# Mutating a nanobody against a Brevibacterium LGFP repeat protein

The starting design is a 120-residue nanobody that meets its target, an LGFP repeat-containing protein from Brevibacterium, with both loops and framework. Structures and changes in binding are all predictions here, not measurements.

Target sequence, possibly a single domain: MSGIISYSAGTGAWSIYGPIGRAWKADGWERSAARLPTSNQDCGLIRGGCYQKFEGGSMHWTQSTGAHFTQGRIQRAWRTQGYERGRLGYPTSDEYSSGANKRQNYEGGYILWSSKAGARIFYS

Starting nanobody: QVKLQQSGGGLVQPGGSLRLSCAASESISSKDFMGWYRQAPGNQRELVATILPGGNLVYADSVKGRFTISRDNAKNTVYLQMNNLEPGDTAVYYCNLEVFVDDDDSYRYWGQGTQVTVSS

The predicted pose of the binder on its target:
């Protein structure tokens, strides 16, 4: 798959390609929760991982996990764990509703968030 | 843009020690992530050690008890003390700094890499 260059005066020029690019396009390009990219991909992450920053959050990919978007309060909780560096590792699902919570699954557990309880981290 | 300058490394006998340094061109805050990674030929990059916000340290199991990560904020420098080196520690070692510009945004910077070779 050939890549493209995303350009906007507000975000700059950044390449879109590979599995992250395909996931972004499948989510709806700039109309997705990610909106426009704000970086190129960095594929120097552990265990062969790549990530790319977007206006709305970040997308992370490995061959075993696929590409998944993280944002908001769940992403901030993941940050406290060191992002992919910590026990949780990479996201394995997109964010989804789970009862009164938002939830996102990771290689090593999951994160729940609600306005009442805040973010709570659970390890496998 | 932050620049990372690595120093240290080289050839050492099994059981020996080395100290790696990584100096940042700008101030490092307590909210930033800093750590050491390594990659041997044909392998994926792996975490060696990292300092999390709040000061918690994370080490790969293979180096725990032998390697110590530390930082000197006055010098904007992170260190990796490597003791009792083994042939399996042979790799290119990279430092990484993730600088937060606000709660939702950060930039990651990689050092140029330094070779560590433990000859049997």
């Amino acid at each position: 798959m050939s890549g493209i260059i995303s350009y906007s005066a507000g975000t700059g020029a950044w390449s879109i390609y590979g599995p992250i690019g395909r996931a972004w396009k499948a989510d709806g390009w700039e109309r997705s929760a990610a909106r426009l990219p704000t970086s190129n991909q960095d594929c120097g992450l552990i265990r062969g991982g790549c990530y790319q920053k977007f206006e709305g959050g970040s997308m992370h990919w490995t061959q075993s996990t696929g590409a998944h978007f993280t944002q908001g309060r769940i992403q901030r909780a993941w940050r406290t764990q060191g992002y992919e560096r910590g026990r949780l590792g990479y996201p394995t699902s997109d964010e989804y509703s789970s009862g009164a919570n938002k939830r996102q699954n990771y290689e090593g557990g999951y994160i729940l968030w609600s306005s009442k309880a805040g973010a709570r981290i659970f390890y496998s | 843009q932050v620049k990372l300058q690595q120093s240290g490394g080289g050839l050492v006998q099994p059981g020996g020690s080395l100290r790696l340094s990584c100096a940042a061109s700008e101030s490092i805050s307590s909210k930033d992530f800093m750590g050491w990674y390594r990659q041997a030929p044909g392998n994926q990059r792996e975490l060696v050690a990292t300092i999390l916000p709040g000061g918690n340290l994370v080490y790969a199991d293979s180096v725990k008890g032998r390697f110590t990560i530390s930082r000197d904020n006055a010098k904007n420098t992170v260190y990796l003390q490597m003791n009792n080196l083994e042939p399996g520690d042979t790799a290119v070692y990279y430092c990484n700094l993730e600088v937060f510009v606000d709660d939702d945004d950060s930039y990651r910077y990689w050092g140029q890499g330094t070779q560590v070779t433990v000859s049997s």

Numbering runs sequentially along each chain, without an antibody scheme. The nanobody's Phe33, in CDR1, rests against target Arg79, Gly82, Tyr83 and Arg85. An acidic CDR3 forms salt bridges with target Lys53, Arg76 and Arg85, while the framework lies along the target loop from Asp42 to Gly48.

## Trial 1: Tyr33 and Trp100

With tyrosine in place of Phe33 and tryptophan in place of Phe100 in CDR3, predicted binding is sharply reduced. Both original rings pack against target Arg79 and Tyr83, and the variant has no reliable pose. Each replacement is larger, so crowding is plausible, though either could be responsible.

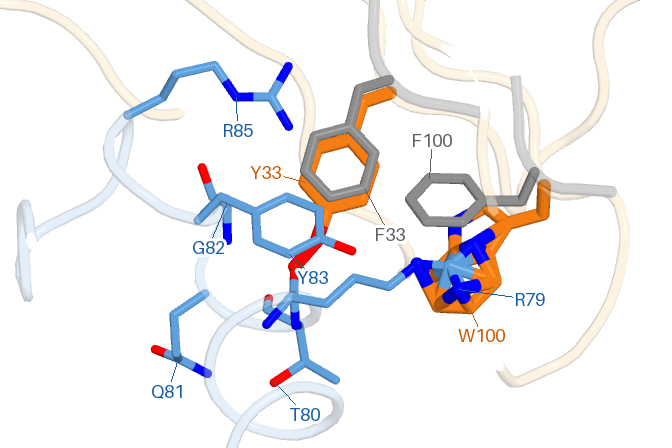
Tyrosine in place of Phe33 and tryptophan in place of Phe100, with old side chains gray, new ones orange, and target residues, including Arg79, Tyr83 and Arg85, blue. In every panel, a dashed line is a polar contact in that particular model; the description keeps to bonds found in a majority of the models.

## Trial 2: Ala33, Asn103 and Gly104

Alanine in place of Phe33, asparagine in place of Asp103 and glycine in place of Asp104 make the modelled interaction much weaker. No convincing complex forms. The mutations remove the CDR1 ring and CDR3 charges, including Asp104's salt bridge to target Arg76. Asp103's hydrogen bond to target Arg79 uses its backbone, so may depend less on the side chain.

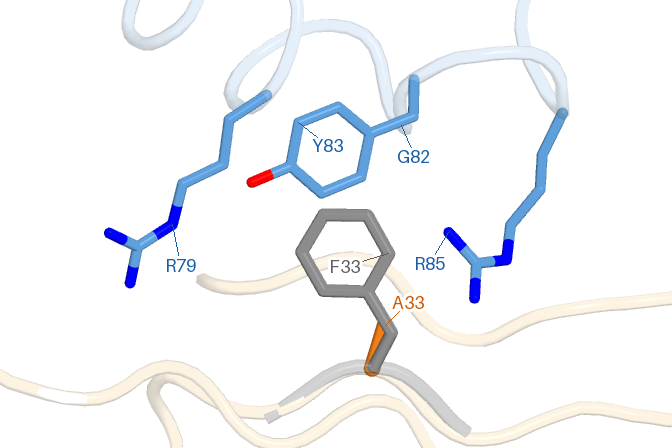
Alanine in place of Phe33, laid onto the earlier pose beside target Arg79, Tyr83 and Arg85.

## Trial 3: Asn33

Asparagine in place of Phe33 is predicted to be strongly deleterious on its own. The nanobody loses its defined placement. A small polar amide probably cannot replace a flat ring lying across target Gly82, Tyr83 and the neighboring arginines.

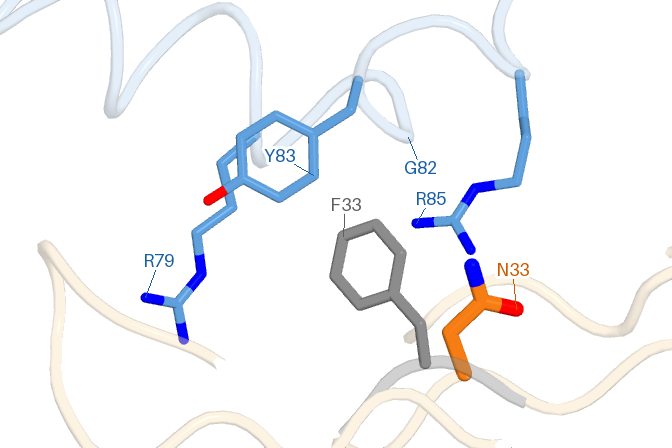
Asparagine in place of Phe33, near target Arg79, Gly82, Tyr83 and Arg85.

## Trial 4: Leu100 and Lys105

Predicted affinity falls steeply with leucine in place of Phe100 and lysine in place of Asp105, both in CDR3. The pose becomes uncertain. Asp105 pairs with target Lys53, so lysine would turn attraction into repulsion. Losing the ring against target Arg79 and Tyr83 may also contribute.

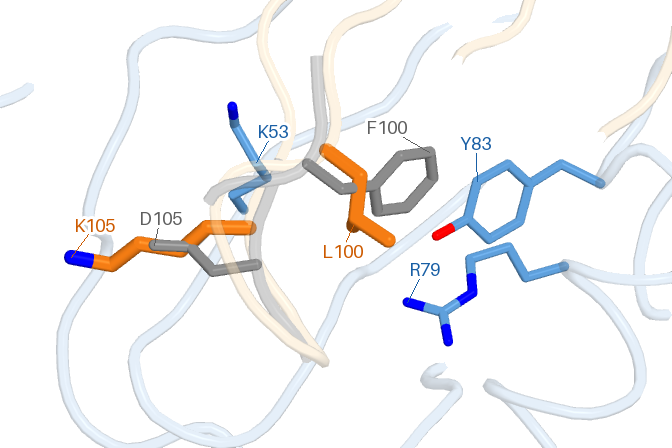
Leucine in place of Phe100 and lysine in place of Asp105, near target Lys53, Arg79 and Tyr83.

## Trial 5: Ile100 and Ser102

With isoleucine in place of Phe100 and serine in place of Asp102, predicted binding is improved. Isoleucine keeps the packing on target Arg79 but gives up Tyr83. Where Asp102 only grazes Arg79, serine hydrogen-bonds to it through the backbone, and neighboring Asp103 now packs on target Arg76. CDR3 may be settling better against this helix. Both mutations enter the running best.

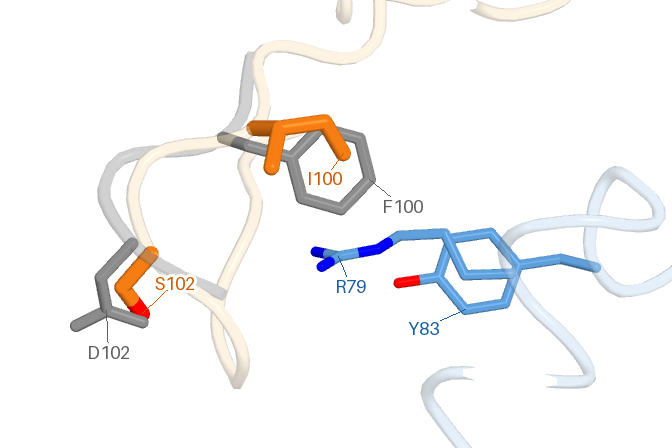
Isoleucine in place of Phe100 and serine in place of Asp102, near target Arg79 and Tyr83.

## Trial 6: Glu105

Glutamate in place of Asp105 makes the modelled interaction weaker. The salt bridge to target Lys53 disappears, and glutamate finds no lasting partner, although the nanobody's Tyr107 packs against that lysine. The charge is the same, which suggests that side-chain length matters.

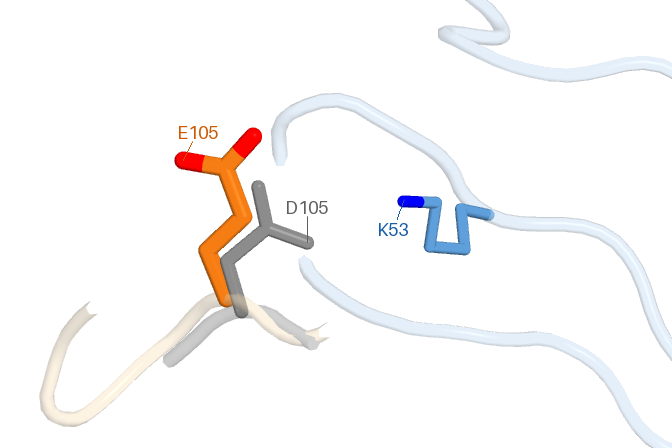
Glutamate in place of Asp105, near target Lys53.

## Trial 7: Thr106

Predicted affinity falls with threonine in place of Ser106 in CDR3. The backbone hydrogen bond to target Lys53 survives, and the slightly bulkier side chain adds packing on target Tyr83. These contacts do not explain the decline.

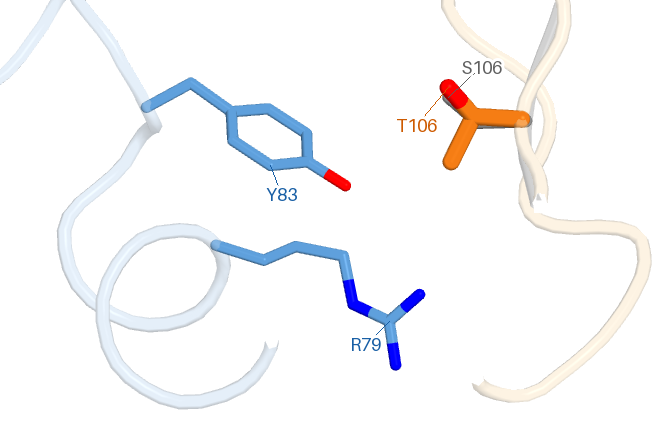
Threonine in place of Ser106, near target Arg79 and Tyr83.

## Trial 8: Glu103

Glutamate in place of Asp103 is predicted to be neutral. Either acid packs on target Arg76, forms a salt bridge with it, and holds Arg79 through a backbone hydrogen bond. This position apparently has room for the extra length. The running best keeps aspartate.

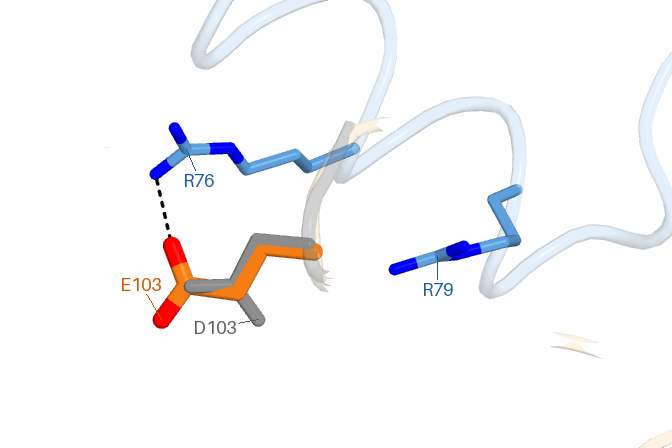
Glutamate in place of Asp103, near target Arg76 and Arg79.

## Trial 9: Asn31 and Phe100

With asparagine in place of Lys31 in CDR1 and phenylalanine in place of Ile100, predicted binding is essentially unchanged. Lys31 has no steady contact, and asparagine merely brushes target Arg79. The restored ring reaches target Tyr83 as well as Arg79, but the pair brings no net gain and is not kept.

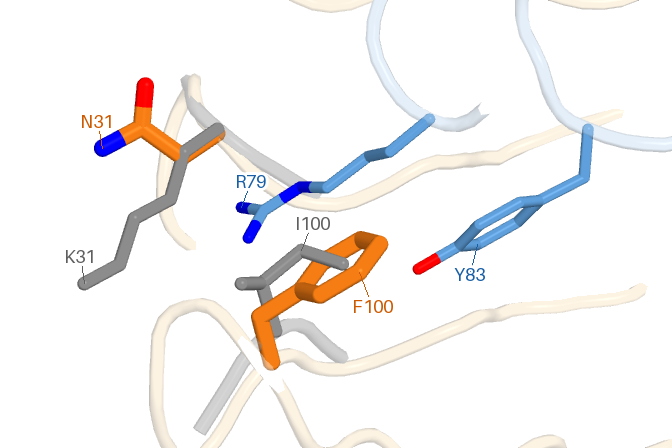
Asparagine in place of Lys31 and phenylalanine in place of Ile100, near target Arg79 and Tyr83.

## Trial 10: Tyr33 and Gln100

Tyrosine in place of Phe33 and glutamine in place of Ile100 greatly reduce predicted binding. No dependable pose emerges. Both mutations add polar groups where nonpolar side chains pack around target Arg79, and burying such groups without suitable partners could be costly.

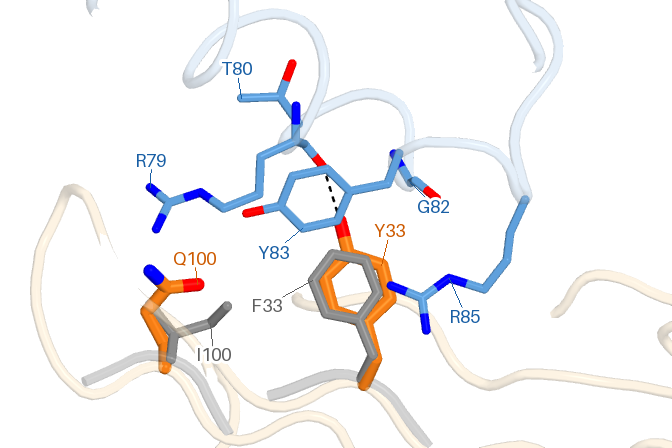
Tyrosine in place of Phe33 and glutamine in place of Ile100, near target Arg79, Tyr83 and Arg85.

## Trial 11: Asp102 and Asn108

The modelled interaction gets far weaker with aspartate in place of Ser102 and asparagine in place of Arg108. The complex is no longer well defined. Ser102's backbone bonds to target Arg79, while Arg108, late in CDR3, packs on target Tyr51 and pairs with Glu84 despite the nearby positive charge of Arg85. The starting design docks with Asp102, so losing the arginine is the likelier cause.

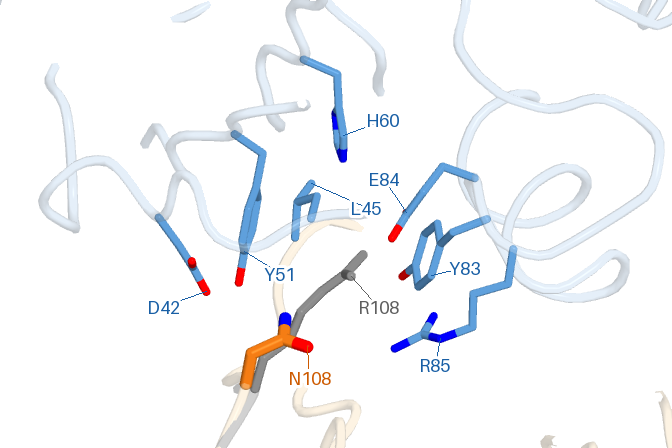
Asparagine in place of Arg108, laid onto the earlier pose beside target Tyr51, Glu84 and Arg85.

## Trial 12: Phe100, Glu103 and Thr106

With phenylalanine in place of Ile100, glutamate in place of Asp103 and threonine in place of Ser106, predicted affinity falls. Position 100 still packs on target Arg79, and position 106 still bonds to Lys53. Glu103 keeps its packing on target Arg76 but shifts the salt bridge to Arg79. The backbone bonds from positions 102 and 103 to Arg79 are lost, possibly loosening the loop's hold.

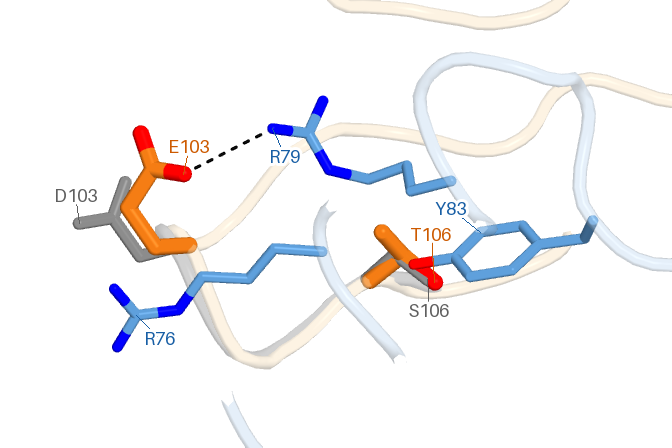
Glutamate in place of Asp103 and threonine in place of Ser106, near target Arg76, Arg79 and Tyr83.

## Trial 13: Phe52, Phe100 and Thr106

Phenylalanine in place of Leu52 in CDR2, phenylalanine in place of Ile100 and threonine in place of Ser106 are together predicted to be beneficial. Leu52 hardly reaches target Gly82, whereas the ring packs on both Gly82 and Arg85. The framework's Leu47 also packs on that arginine.

Positions 100 and 106 keep their contacts. The backbone bonds from 102 and 103 to target Arg79 vanish here too, so their loss need not be decisive. Phe52 is the likeliest source of the gain, since a flat ring suits an exposed glycine and an arginine's face. All three mutations join the running best.

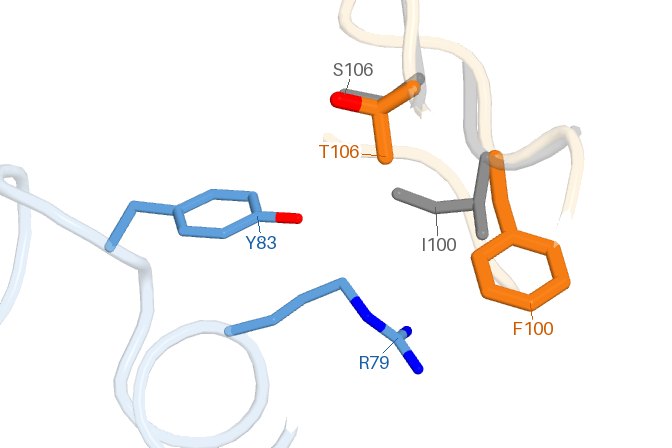
Threonine in place of Ser106 and phenylalanine in place of Ile100, near target Arg79 and Tyr83.

## Trial 14: Ile57, Ser106 and Asn108

Predicted affinity falls heavily with isoleucine in place of Leu57, serine in place of Thr106 and asparagine in place of Arg108. The variant has no trustworthy pose. Leu57, in CDR2, makes no steady contact, and serine at 106 bonds to target Lys53 in earlier designs. Suspicion again rests on Arg108, as asparagine lacks the reach and charge to cover target Leu45 and Tyr51 and pair with Glu84.

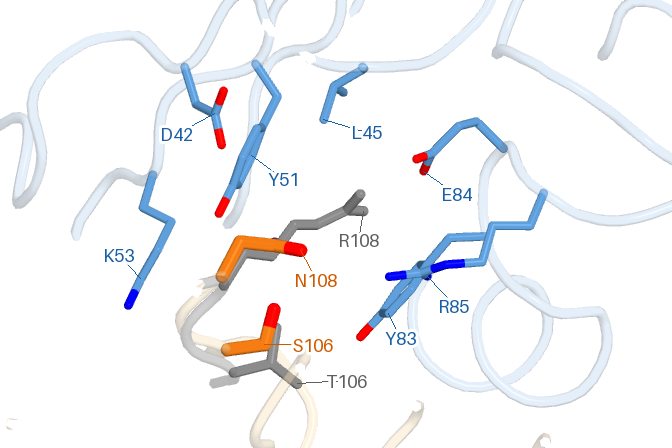
Asparagine in place of Arg108 and serine in place of Thr106, laid onto the earlier pose beside target Tyr51, Lys53 and Glu84.

## Trial 15: Tyr33 and Lys50

Tyrosine in place of Phe33 and lysine in place of Thr50 make the modelled interaction much weaker. The docking becomes uncertain. Thr50, in CDR2, lightly touches target Arg85, so lysine could bring like charges together. Tyrosine meanwhile adds a hydroxyl to the ring packed beside that arginine. Their effects cannot be separated.

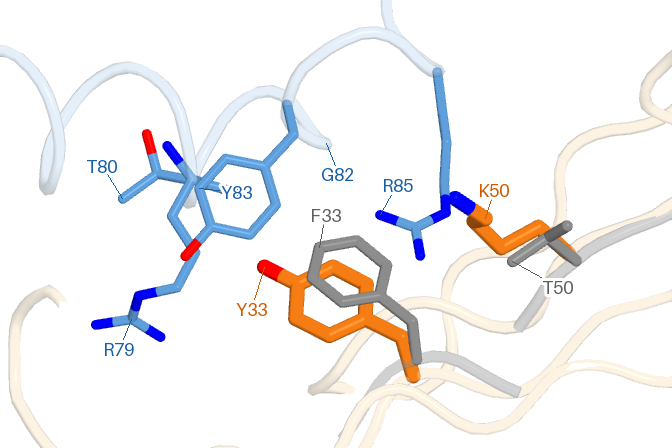
Tyrosine in place of Phe33 and lysine in place of Thr50, laid onto the earlier pose beside target Arg79, Tyr83 and Arg85.

## Trial 16: Leu98, Gln100 and Tyr108

Leucine in place of Glu98, glutamine in place of Phe100 and tyrosine in place of Arg108 are predicted to be highly deleterious. No clear pose remains. CDR3 gives up the charges that pair Glu98 with target Arg85 and Arg108 with target Glu84, along with the ring on Arg79. Any of these losses could matter.

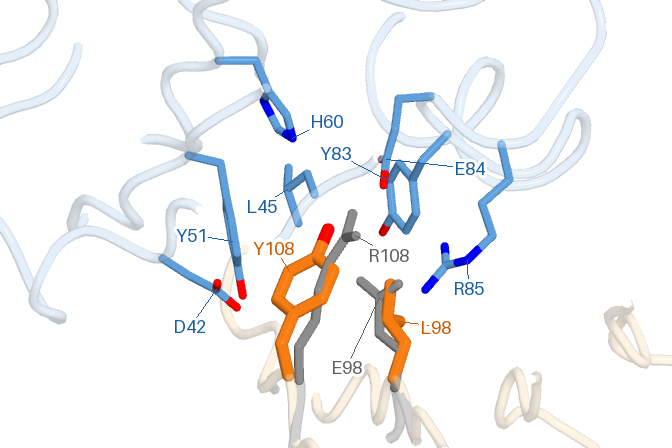
Tyrosine in place of Arg108 and leucine in place of Glu98, laid onto the earlier pose beside target Tyr83, Glu84 and Arg85.

## Trial 17: Ile50 and His100

With isoleucine in place of Thr50 and histidine in place of Phe100, predicted binding is severely reduced. The nanobody finds no reliable placement. Isoleucine may crowd target Arg85, which threonine only skims, or the more polar histidine may pack poorly on Arg79.

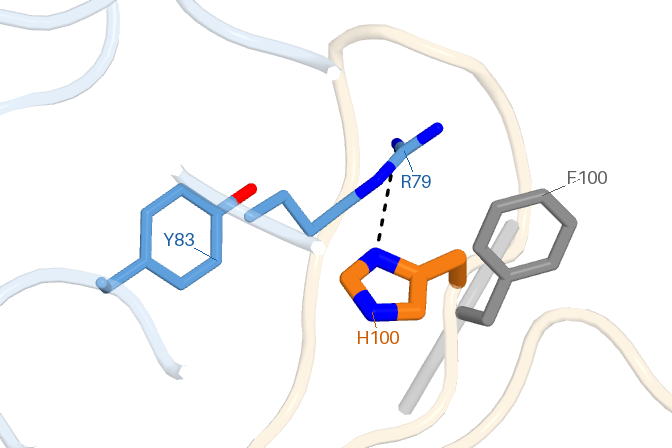
Histidine in place of Phe100, near target Arg79 and Tyr83.

## Trial 18: Glu103

Predicted affinity rises with glutamate in place of Asp103, and the mutation is kept. Glutamate retains the packing on target Arg76 but loses the salt bridge, so the contacts do not account for the gain. The same mutation is neutral in trial 8, which points to a dependence on its surroundings.

This variant also differs from trial 12 only at position 52 and fares better, supporting a real contribution from Phe52 to the predicted gain.

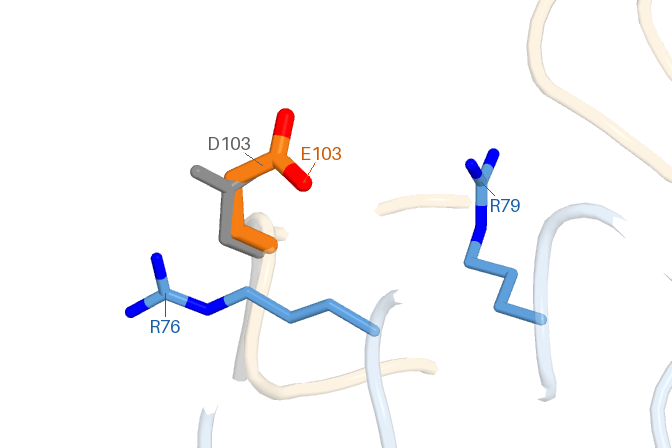
Glutamate in place of Asp103, near target Arg76 and Arg79.

## The resulting design

The trial 18 variant is the best overall, with a confidently modelled interface and greatly improved predicted binding over the start. It carries phenylalanine in place of Leu52, serine in place of Asp102, glutamate in place of Asp103 and threonine in place of Ser106. Position 100 is phenylalanine again.

Final nanobody: QVKLQQSGGGLVQPGGSLRLSCAASESISSKDFMGWYRQAPGNQRELVATIFPGGNLVYADSVKGRFTISRDNAKNTVYLQMNNLEPGDTAVYYCNLEVFVSEDDTYRYWGQGTQVTVSS

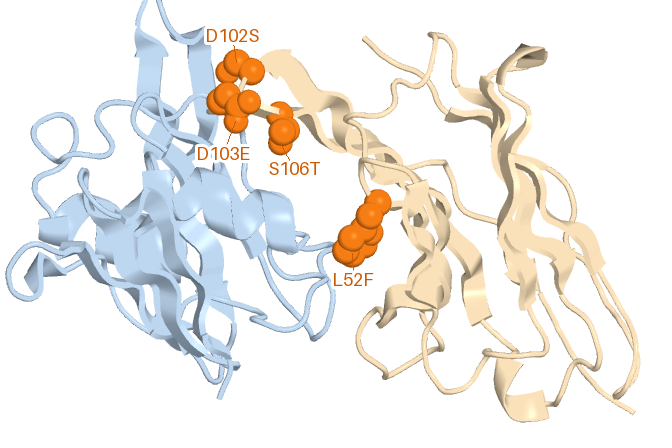
The whole final complex, with the target pale blue, the nanobody pale orange and side chains that differ from the start as orange spheres.

## What this target wants from a binder

The predictions favor phenylalanines at nanobody positions 33 and 52, covering the target patch around Gly82 and Arg85. At position 100, phenylalanine or isoleucine can pack on target Arg79.

Around these, they favor matched charges: Glu98 for target Arg85, Asp104 for Arg76, the short Asp105 for Lys53, and Arg108 for Glu84. Position 103 accepts either acid, with glutamate preferred in the final setting. Ser102 and Thr106 are carried along with other mutations, and threonine alone lowers predicted affinity. The framework's Tyr37, Gln44, Arg45 and Trp110 hold the target loop from Asp42 to Gly48, though none is varied.

The clearest things to avoid are asparagine at 33 and glutamate at 105. Tyrosine or alanine at 33, polar residues, leucine or tryptophan at 100, lysine at 105, and replacements for Thr50, Glu98 or Arg108 also accompany large predicted losses, but only in combinations, so their individual costs remain uncertain.